# A nanobody against a helical surface of a Novosphingobium histidine kinase

A histidine follows a glycine in one helix of the target, placing a ring that can donate or accept hydrogen bonds beside a residue with no side chain. The target is a histidine kinase from an unclassified Novosphingobium, possibly a single domain of it, and the binder is a nanobody of 116 residues.

Target sequence: MTDVLRRTFADITARLEEAHSLAVEGQNRDNTPDMHRVIIGHLVNGLTGLHGTLIAMSAEIDRQGV

Starting nanobody: EVQLVESGGGLVQAGGSLRLSCAASGSISNIHLTGWYRQAPGKQRVVVASITSLDNTEYSNSVKGRFTISRDNAKNTVYLQMNSLKPEDTAVYYCWLFLAGLGRYWGQGTQVTVSS

Predicted complex (target, then binder):
């Protein structure tokens, strides 16, 4: 169980780093509207997945603490 | 300095396949987002495929199911496998990549011509 949580937090770290990089690239003045759409699409998909992962983790921790 | 070299373009009949390659040379440490644009004569450049450092992919609706983007980190190479090609896929295809902190780079492009 502890090893699963550590791997899940490592995955969260990687996904947050990717989201951060995508947001930084979104600030580039050379972005076209099409490039903004691509960046936002990857952010939406990544953050939606991360949100679901966090909800599942929170639920699992609550089950174990009860 | 980063240089991008595209290859694999050419003339192909409708229904055929091509595999484009984009090799990056120079000091490359962090590619966060990379992909392919295409530009047909008289039209705007359109992103057709992209892939993140975590291998999440996105495709334009016009190529979804027919094109597959992939990467080989050991070779610093990004591929675009193009199957079931149609005349409307005719364009110059450019690869591009985003390096953290340095911005966006793209190559000179490779022509893909799909005859009916």
């Amino acid at each position: 169980m502890t090893d699963v949580l550590r791997r899940t937090f490592a995955d969260i770290t990687a996904r947050l780093e990717e989201a951060h990089s995508l947001a930084v690239e979104g600030q580039n003045r050379d972005n076209t509207p099409d490039m903004h759409r691509v960046i936002i699409g990857h952010l939406v998909n990544g953050l939606t997945g991360l949100h679901g992962t966090l909800i599942a983790m929170s639920a699992e921790i609550d089950r174990q603490g009860v | 300095e980063v240089q991008l070299v595209e290859s694999g373009g050419g003339l192909v009949q409708a229904g055929g396949s091509l595999r484009l390659s984009c090799a990056a040379s120079g000091s490359i440490s962090n590619i966060h987002l990379t992909g392919w644009y295409r530009q047909a004569p008289g039209k705007q450049r359109v992103v057709v495929a992209s892939i993140t450092s975590l291998d999440n992919t996105e495709y334009s609706n016009s190529v979804k199911g027919r094109f597959t983007i992939s990467r080989d980190n050991a070779k610093n190479t990004v591929y675009l496998q193009m199957n079931s090609l149609k005349p409307e896929d005719t364009a110059v295809y450019y690869c591009w990549l985003f390096l953290a902190g340095l911005g966006r780079y793209w190559g000179q492009g490779t022509q893909v011509t799909v005859s009916s």

All structures and outcomes here come from a structural model, and remain plausible but untested predictions. Residues are numbered sequentially along each chain, without an antibody numbering scheme. Every mutation is in the nanobody, and each variant is built on and compared with the best design so far. The starting design has no reliably modelled position on the target.

## The CDR1 and CDR2 loops

H32R, in CDR1, leaves predicted binding about the same. Arginine offers more reach than histidine and a dependable positive charge, but the model cannot place the nanobody reliably with either residue. The starting design is retained.

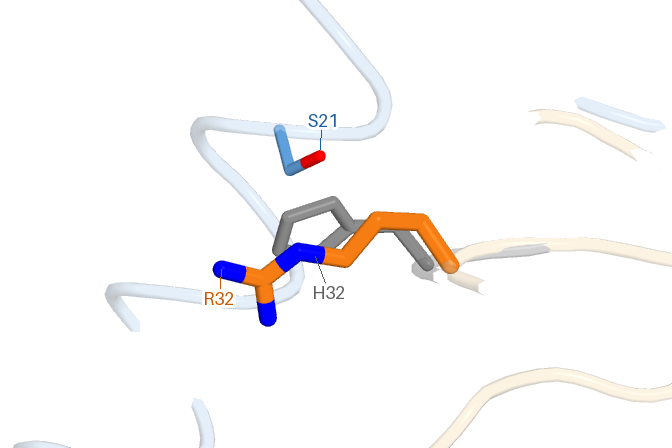
H32R near the target's Ser21, with the old side chain in gray, the new one in orange and target residues in blue, as in all close-ups. Each close-up shows one of several predicted models, with close polar atoms joined by dashes; some don't hold up in repeat predictions, and the text doesn't count them.

S53A/E58R, a pair of mutations in CDR2, is predicted to strengthen binding greatly. The nanobody now has a defined position, with the backbone of Ala53 hydrogen bonding to the target's Glu18 and Arg58 lying against the target's Gly41 and His42. Replacing a negative charge with a positive one may suit a surface bearing several acidic residues, although the two mutations cannot be credited separately. Both are carried forward.

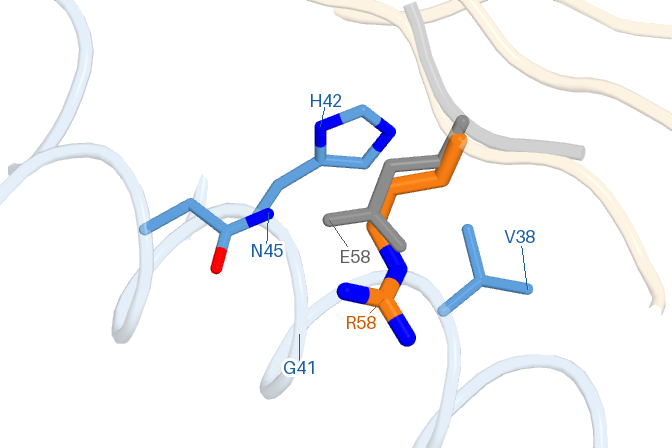
E58R beside the target's Val38, Gly41, His42 and Asn45.

L54N, also in CDR2, is disfavored by the calculation. Leu54 rests against the target's Arg15 and Glu18, and its backbone hydrogen bonds to Glu18. Asparagine keeps that bond and adds one from its side chain, but the Arg15 contact disappears, as does the bond from the binder's Ala53 to Glu18. The new polar interaction apparently does not repay these losses.

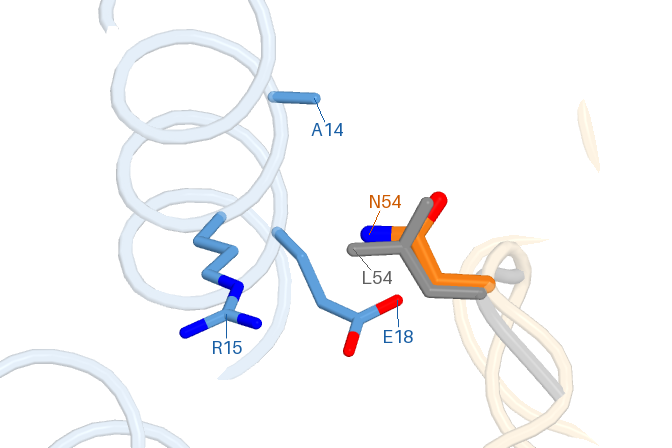
L54N beside the target's Ala14, Arg15 and Glu18.

The CDR2 variant N56H is predicted to bind more weakly. Both asparagine and histidine hydrogen bond to the target's Glu18, so the contacts do not explain the difference. The larger ring may fit less comfortably among the other binder groups surrounding this carboxylate.

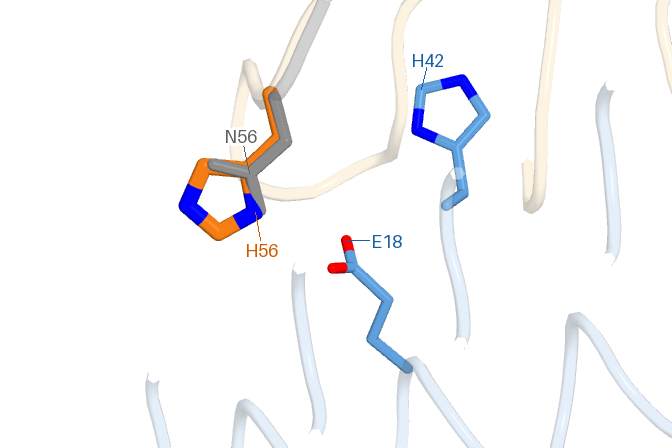
N56H with the target's Glu18 and His42.

For S50K, in CDR2, the predicted effect is strongly negative. Ser50 hydrogen bonds to the target's His42, whereas the lysine variant has no reliable binding position. A hydroxyl on so short a side chain implies a close approach, which probably leaves no room for a long, charged replacement.

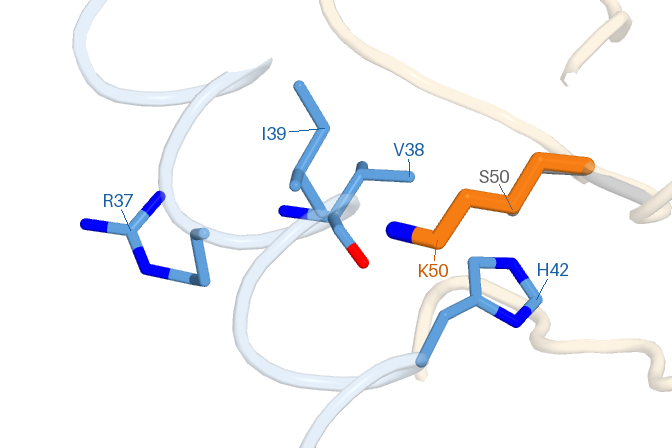
S50K, with the variant laid onto the earlier design's pose, near the target's Arg37, Val38, Ile39 and His42.

In CDR1, L33T scores below the best design so far. Leu33 fits against the target's Leu22 and His42. Threonine exchanges these contacts for backbone and side-chain hydrogen bonds to the target's Glu25, while the binder's Phe98 loses contact with the target's Met35. Nonpolar burial seems to be worth more here than hydrogen bonds that must compete with water.

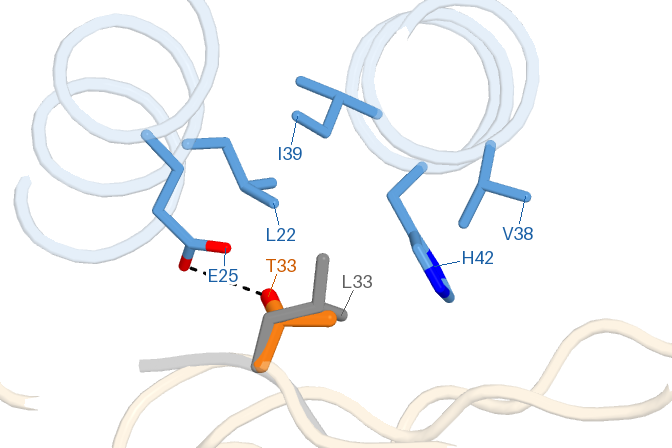
L33T among the target's Leu22, Glu25, Val38, Ile39 and His42.

The CDR2 pair I51S/R58S is predicted to weaken binding greatly. Position 51 only grazes the target's His42 with either residue, while serine at 58 gives up arginine's close fit against Gly41 and His42. That loss is the visible change, but Ile51 may also support the nanobody's own fold, and either mutation could be responsible.

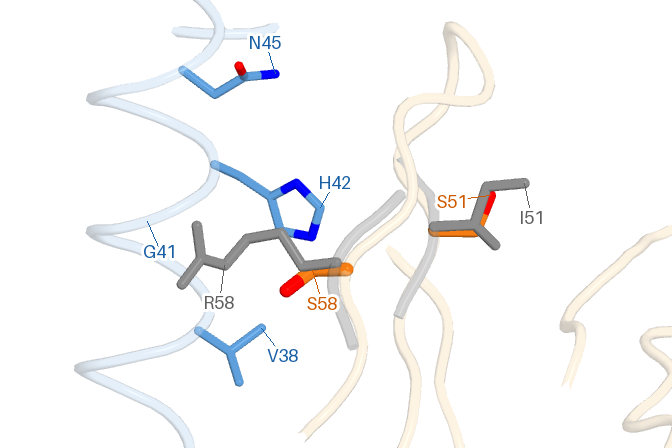
R58S and I51S with the target's Val38, Gly41, His42 and Asn45.

## CDR3 and the target loop

R104G, in CDR3, is strongly disfavored by the calculation. Arg104 hydrogen bonds to Asn31 in a loop of the target, whereas glycine merely brushes Asn28 of the same loop. A new contact between the binder's Tyr37 and the target's Met35 does not compensate. Glycine removes both reach and charge, and may also make CDR3 more flexible.

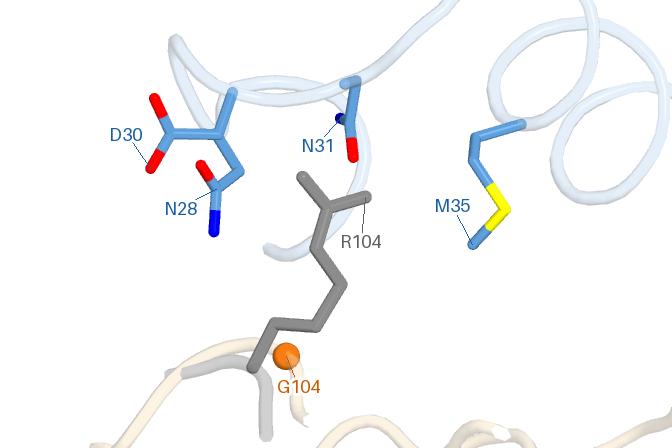
R104G facing the target's Asn28, Asp30, Asn31 and Met35.

H32R/R104K, which alters CDR1 and CDR3, is predicted to weaken binding. His32 lies against the target's Ser21 and Glu25 and hydrogen bonds to the latter; arginine stays against both and forms a salt bridge with Glu25. Lys104, however, loses the bond to the target's Asn31 and only skims Met35. Lysine may be a poor substitute for arginine's longer, flatter hydrogen-bond donor, though this variant cannot separate the two mutations.

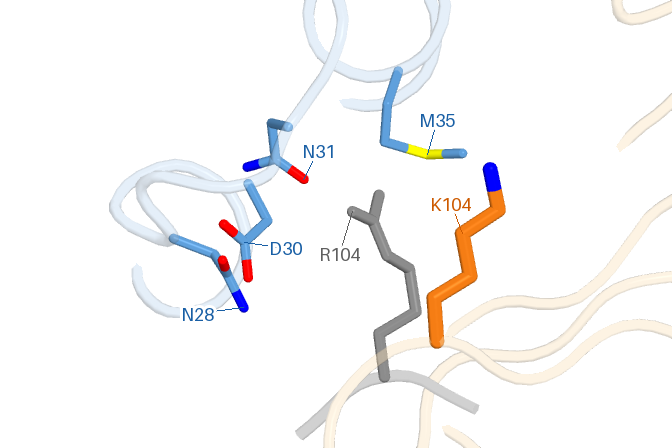
R104K facing the target's Asn28, Asp30, Asn31 and Met35.

## Around the target's Glu18

The predicted effect of L54I, in CDR2, is negative. Isoleucine preserves leucine's contacts with the target's Arg15 and Glu18, yet the backbone hydrogen bonds to Glu18 from binder positions 53 and 54 both vanish. Because isoleucine branches next to the backbone, it may distort the turn that presents these donors.

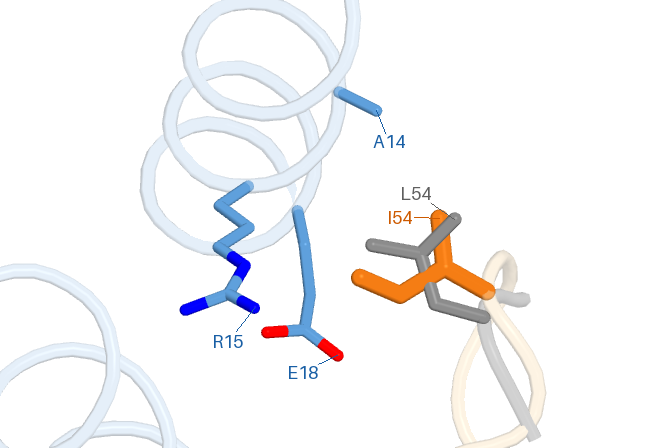
L54I beside the target's Ala14, Arg15 and Glu18.

T52K/L99K, spanning CDR2 and CDR3, is predicted to bind far more weakly. Thr52 hydrogen bonds to the target's Glu18 and nestles against Glu18 and His42, while Leu99 makes only slight contact with the target's Glu25. With both lysines, the model finds no dependable arrangement. The closely enclosed position 52 is the likelier cause, although neither mutation is isolated.

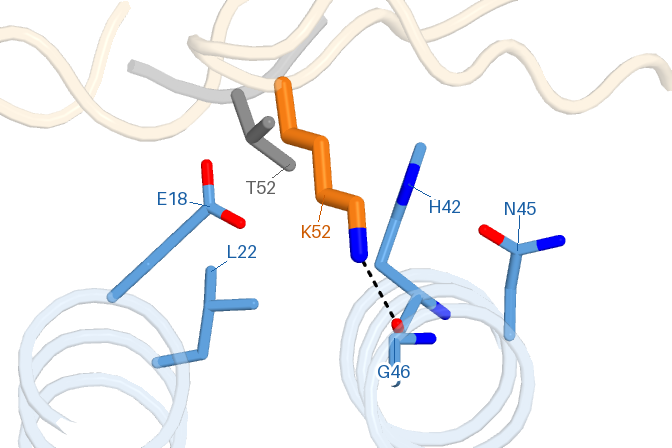
T52K among the target's Glu18, Leu22, His42, Asn45 and Gly46.

The single mutation T52R also scores far below the best design so far. Threonine's contacts with the target's Glu18 and His42 go, along with any reliable placement of the nanobody. A long, positive side chain at 52 is therefore enough to disrupt the modelled complex, presumably because its bulk outweighs any attraction to the glutamate.

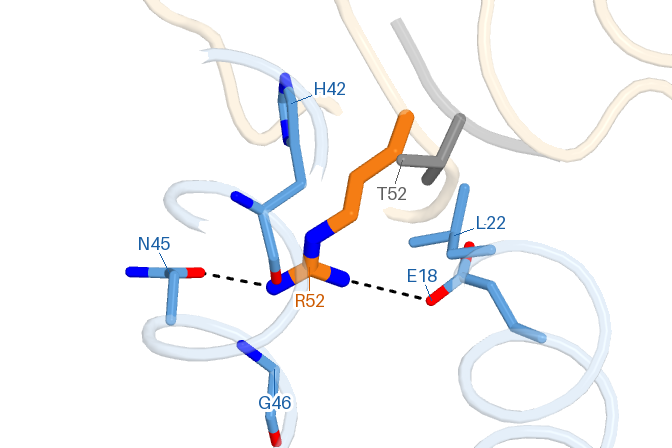
T52R among the target's Glu18, Leu22, His42, Asn45 and Gly46.

## The flanks of the site

H32R/R104F, in CDR1 and CDR3, is disfavored by the calculation. Phe104 settles against the target's Met35 but cannot hydrogen bond to Asn31. Arg32 only grazes the target's Ser21, without histidine's contacts to Glu25. Elsewhere, the binder's Leu33 and Trp96 gain contact with the target's Val38, and the framework residue Val47 loses its contact and backbone bond with the target's Asp34. These scattered changes suggest a shifted nanobody whose new nonpolar contacts do not replace the polar ones.

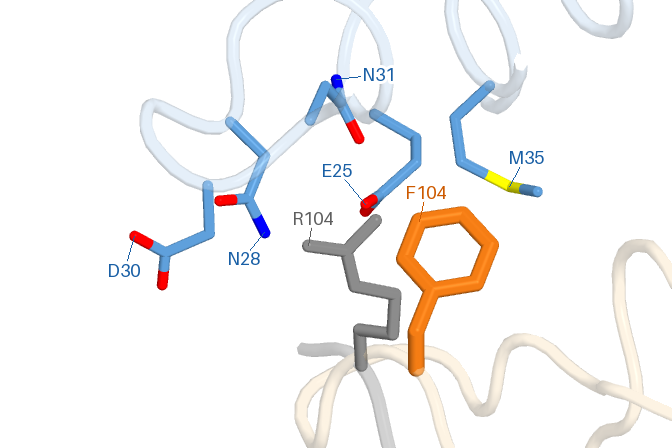
R104F with the target's Glu25, Asn28, Asp30, Asn31 and Met35.

In CDR2, L54V is predicted to weaken binding greatly. Leucine's contacts with the target's Arg15 and Glu18 give way to a complex the model cannot position with confidence. Valine shares isoleucine's early branch and is shorter, so it may both disturb the turn and fall short of Arg15. With the asparagine result, this suggests that leucine's shape and nonpolar character both matter.

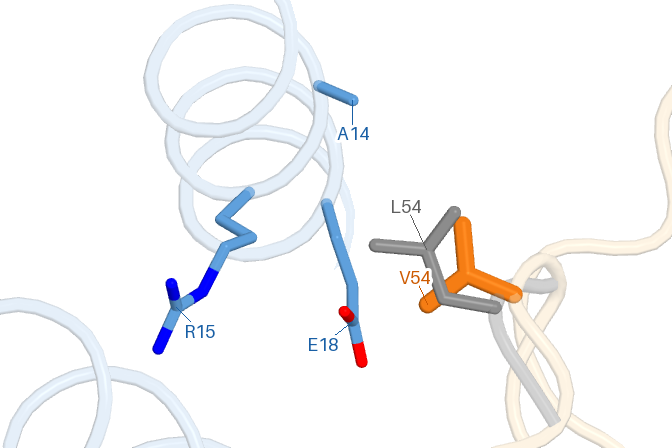
L54V beside the target's Ala14, Arg15 and Glu18.

The CDR2 variant R58Q is predicted to bind more weakly. Glutamine keeps the contacts with the target's Gly41 and His42 and adds a hydrogen bond to the Gly41 backbone. The binder's His32 also gains a bond to the target's Ser21, while Val47 loses its backbone bond to the target's Asp34. Arginine's charge or greater length may be what is missed, which would also fit the earlier serine variant.

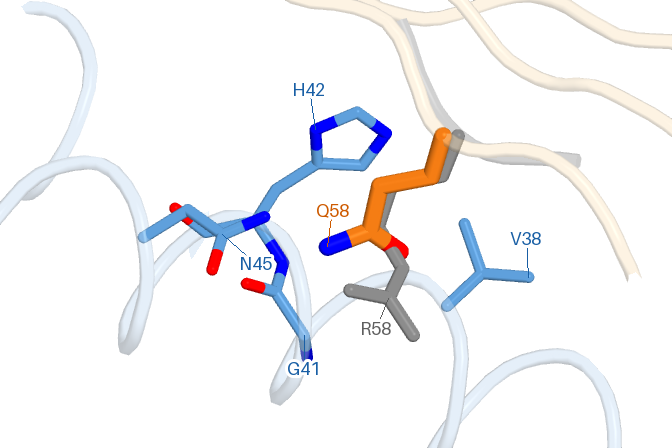
R58Q beside the target's Val38, Gly41, His42 and Asn45.

For its neighbor T57A, the predicted effect is negative. Threonine and alanine each make only marginal contact with the target's His42, so the interface offers no explanation. Threonine favors extended backbone conformations and may help hold this part of CDR2 in shape.

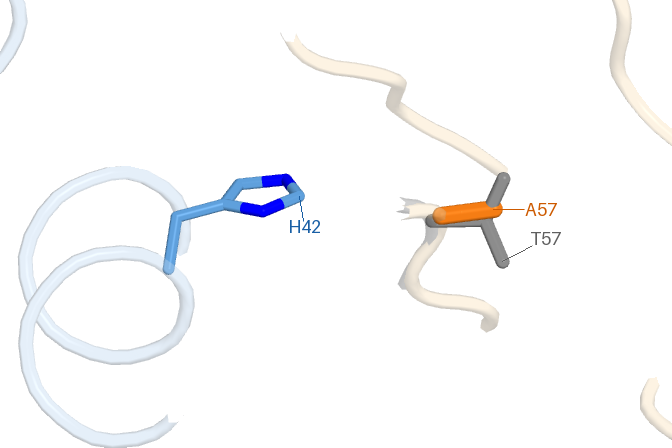
T57A near the target's His42.

## CDR1, CDR3 and the target's Glu25

H32R, now made alone on the S53A/E58R design, is predicted to strengthen binding. Arginine turns histidine's hydrogen bond with the target's Glu25 into a salt bridge, hydrogen bonds to Ser21 and extends the contact to Val24. In the framework, Arg45 gains a bond to the target's Thr32, and Val47 loses its backbone bond to the target's Asp34.

The mutation is carried forward. Its lack of effect in the starting design probably reflects the absence of a settled interface. The result also points to the replacement of Arg104 as the liability in H32R/R104K and H32R/R104F.

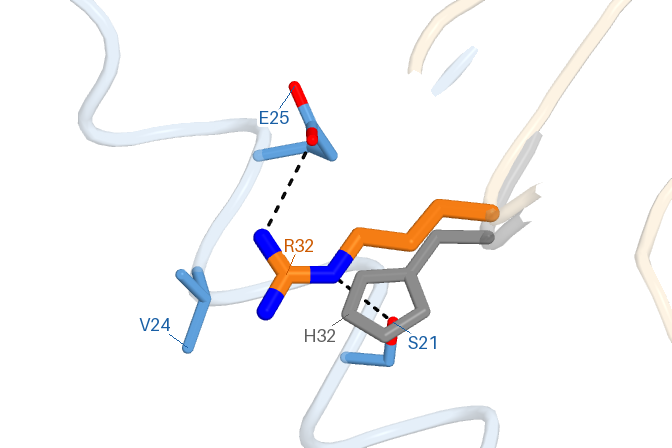
H32R against the target's Ser21, Val24 and Glu25.

S29F, in CDR1, is favored by the calculation. Neither serine nor phenylalanine makes a lasting contact with the target. The binder's Val47 regains its backbone bond to the target's Asp34, and Arg45 loses its bond to the target's Thr32. The ring may steady CDR1 from within the nanobody, but the contacts do not establish a cause. Phe29 joins the best design so far.

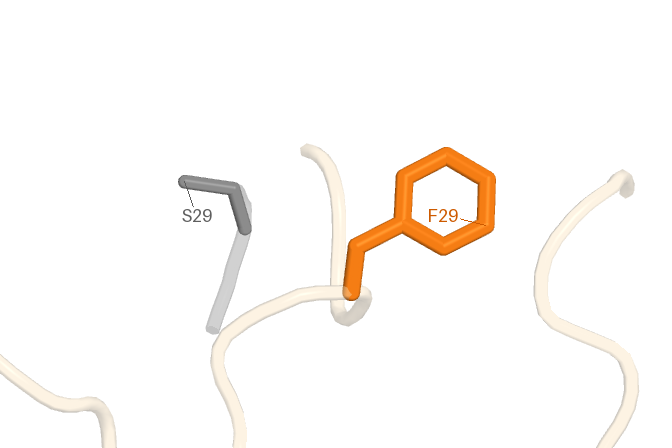
S29F, with the old binder laid onto the new pose and no target residue close enough to be drawn.

F98Y/R104Y, both in CDR3, scores far below the best design so far. At this stage Arg104 forms a salt bridge with the target's Glu25, hydrogen bonds to its backbone and to Asn31, and lies against Asn28. Tyr104 hydrogen bonds to Glu25 and Asn31 and touches Met35, but has no charge. Tyr98 keeps phenylalanine's contact with Glu25 and loses that with Met35, while the binder's Arg32 parts from the target's Val24 and Glu25. Losing the salt bridges to Glu25 is a plausible cause, though the two mutations cannot be weighed separately.

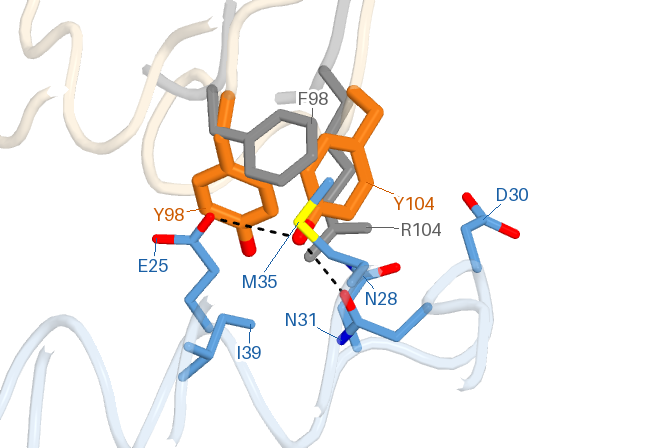
R104Y and F98Y with the target's Glu25, Asn28, Asp30, Asn31, Met35 and Ile39.

## The complete interface

The best design overall carries S29F/H32R/S53A/E58R. It has a confidently modelled interface and is predicted to bind far more tightly than the starting nanobody.

Final nanobody: EVQLVESGGGLVQAGGSLRLSCAASGSIFNIRLTGWYRQAPGKQRVVVASITALDNTRYSNSVKGRFTISRDNAKNTVYLQMNSLKPEDTAVYYCWLFLAGLGRYWGQGTQVTVSS

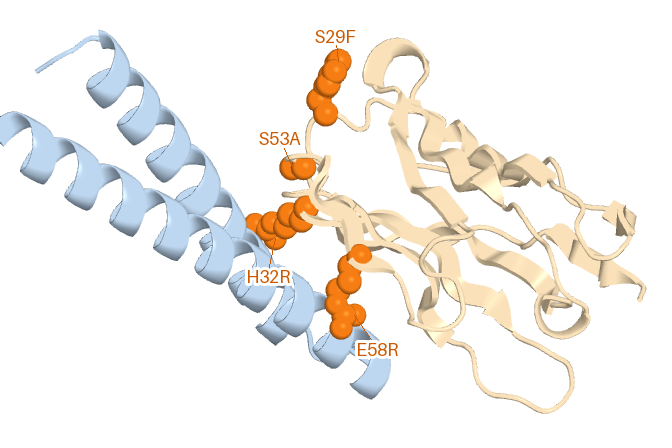
The final complex, with the target in pale blue, the binder in pale orange and the side chains that differ from the start as orange spheres.

The predictions favor a binder that treats the target's two contacted glutamates differently. Glu18 is best met by compact, neutral hydrogen-bond donors: the side chains of Thr52 and Asn56 and the backbone of Ala53 and Leu54, with leucine also covering the target's Arg15. Glu25 is best met by arginines at binder positions 32 and 104, the first extending to the target's Ser21 and Val24, the second to Asn28 and Asn31.

Around the target's His42, the favored arrangement is a small hydroxyl at binder position 50, leucine at 33 reaching to the target's Leu22, and arginine at 58 lying over Gly41. The binder's Trp96 and Phe98 cover the target's Met35, and Val47 meets Asp34 and Val38, although these roles are not tested by single mutations. Phe29 and Thr57 are preferred despite little or no direct contact.

The calculations argue against long, charged side chains at 50 and 52, early branching or a polar residue at 54, histidine at 56, and shorter, neutral replacements for Arg58. Every variant lacking Arg104 is disfavored. An added hydrogen bond is also a poor guide on this surface, since at 33, 54 and 58 it accompanies the loss of nonpolar contact or charge, and predicted binding weakens.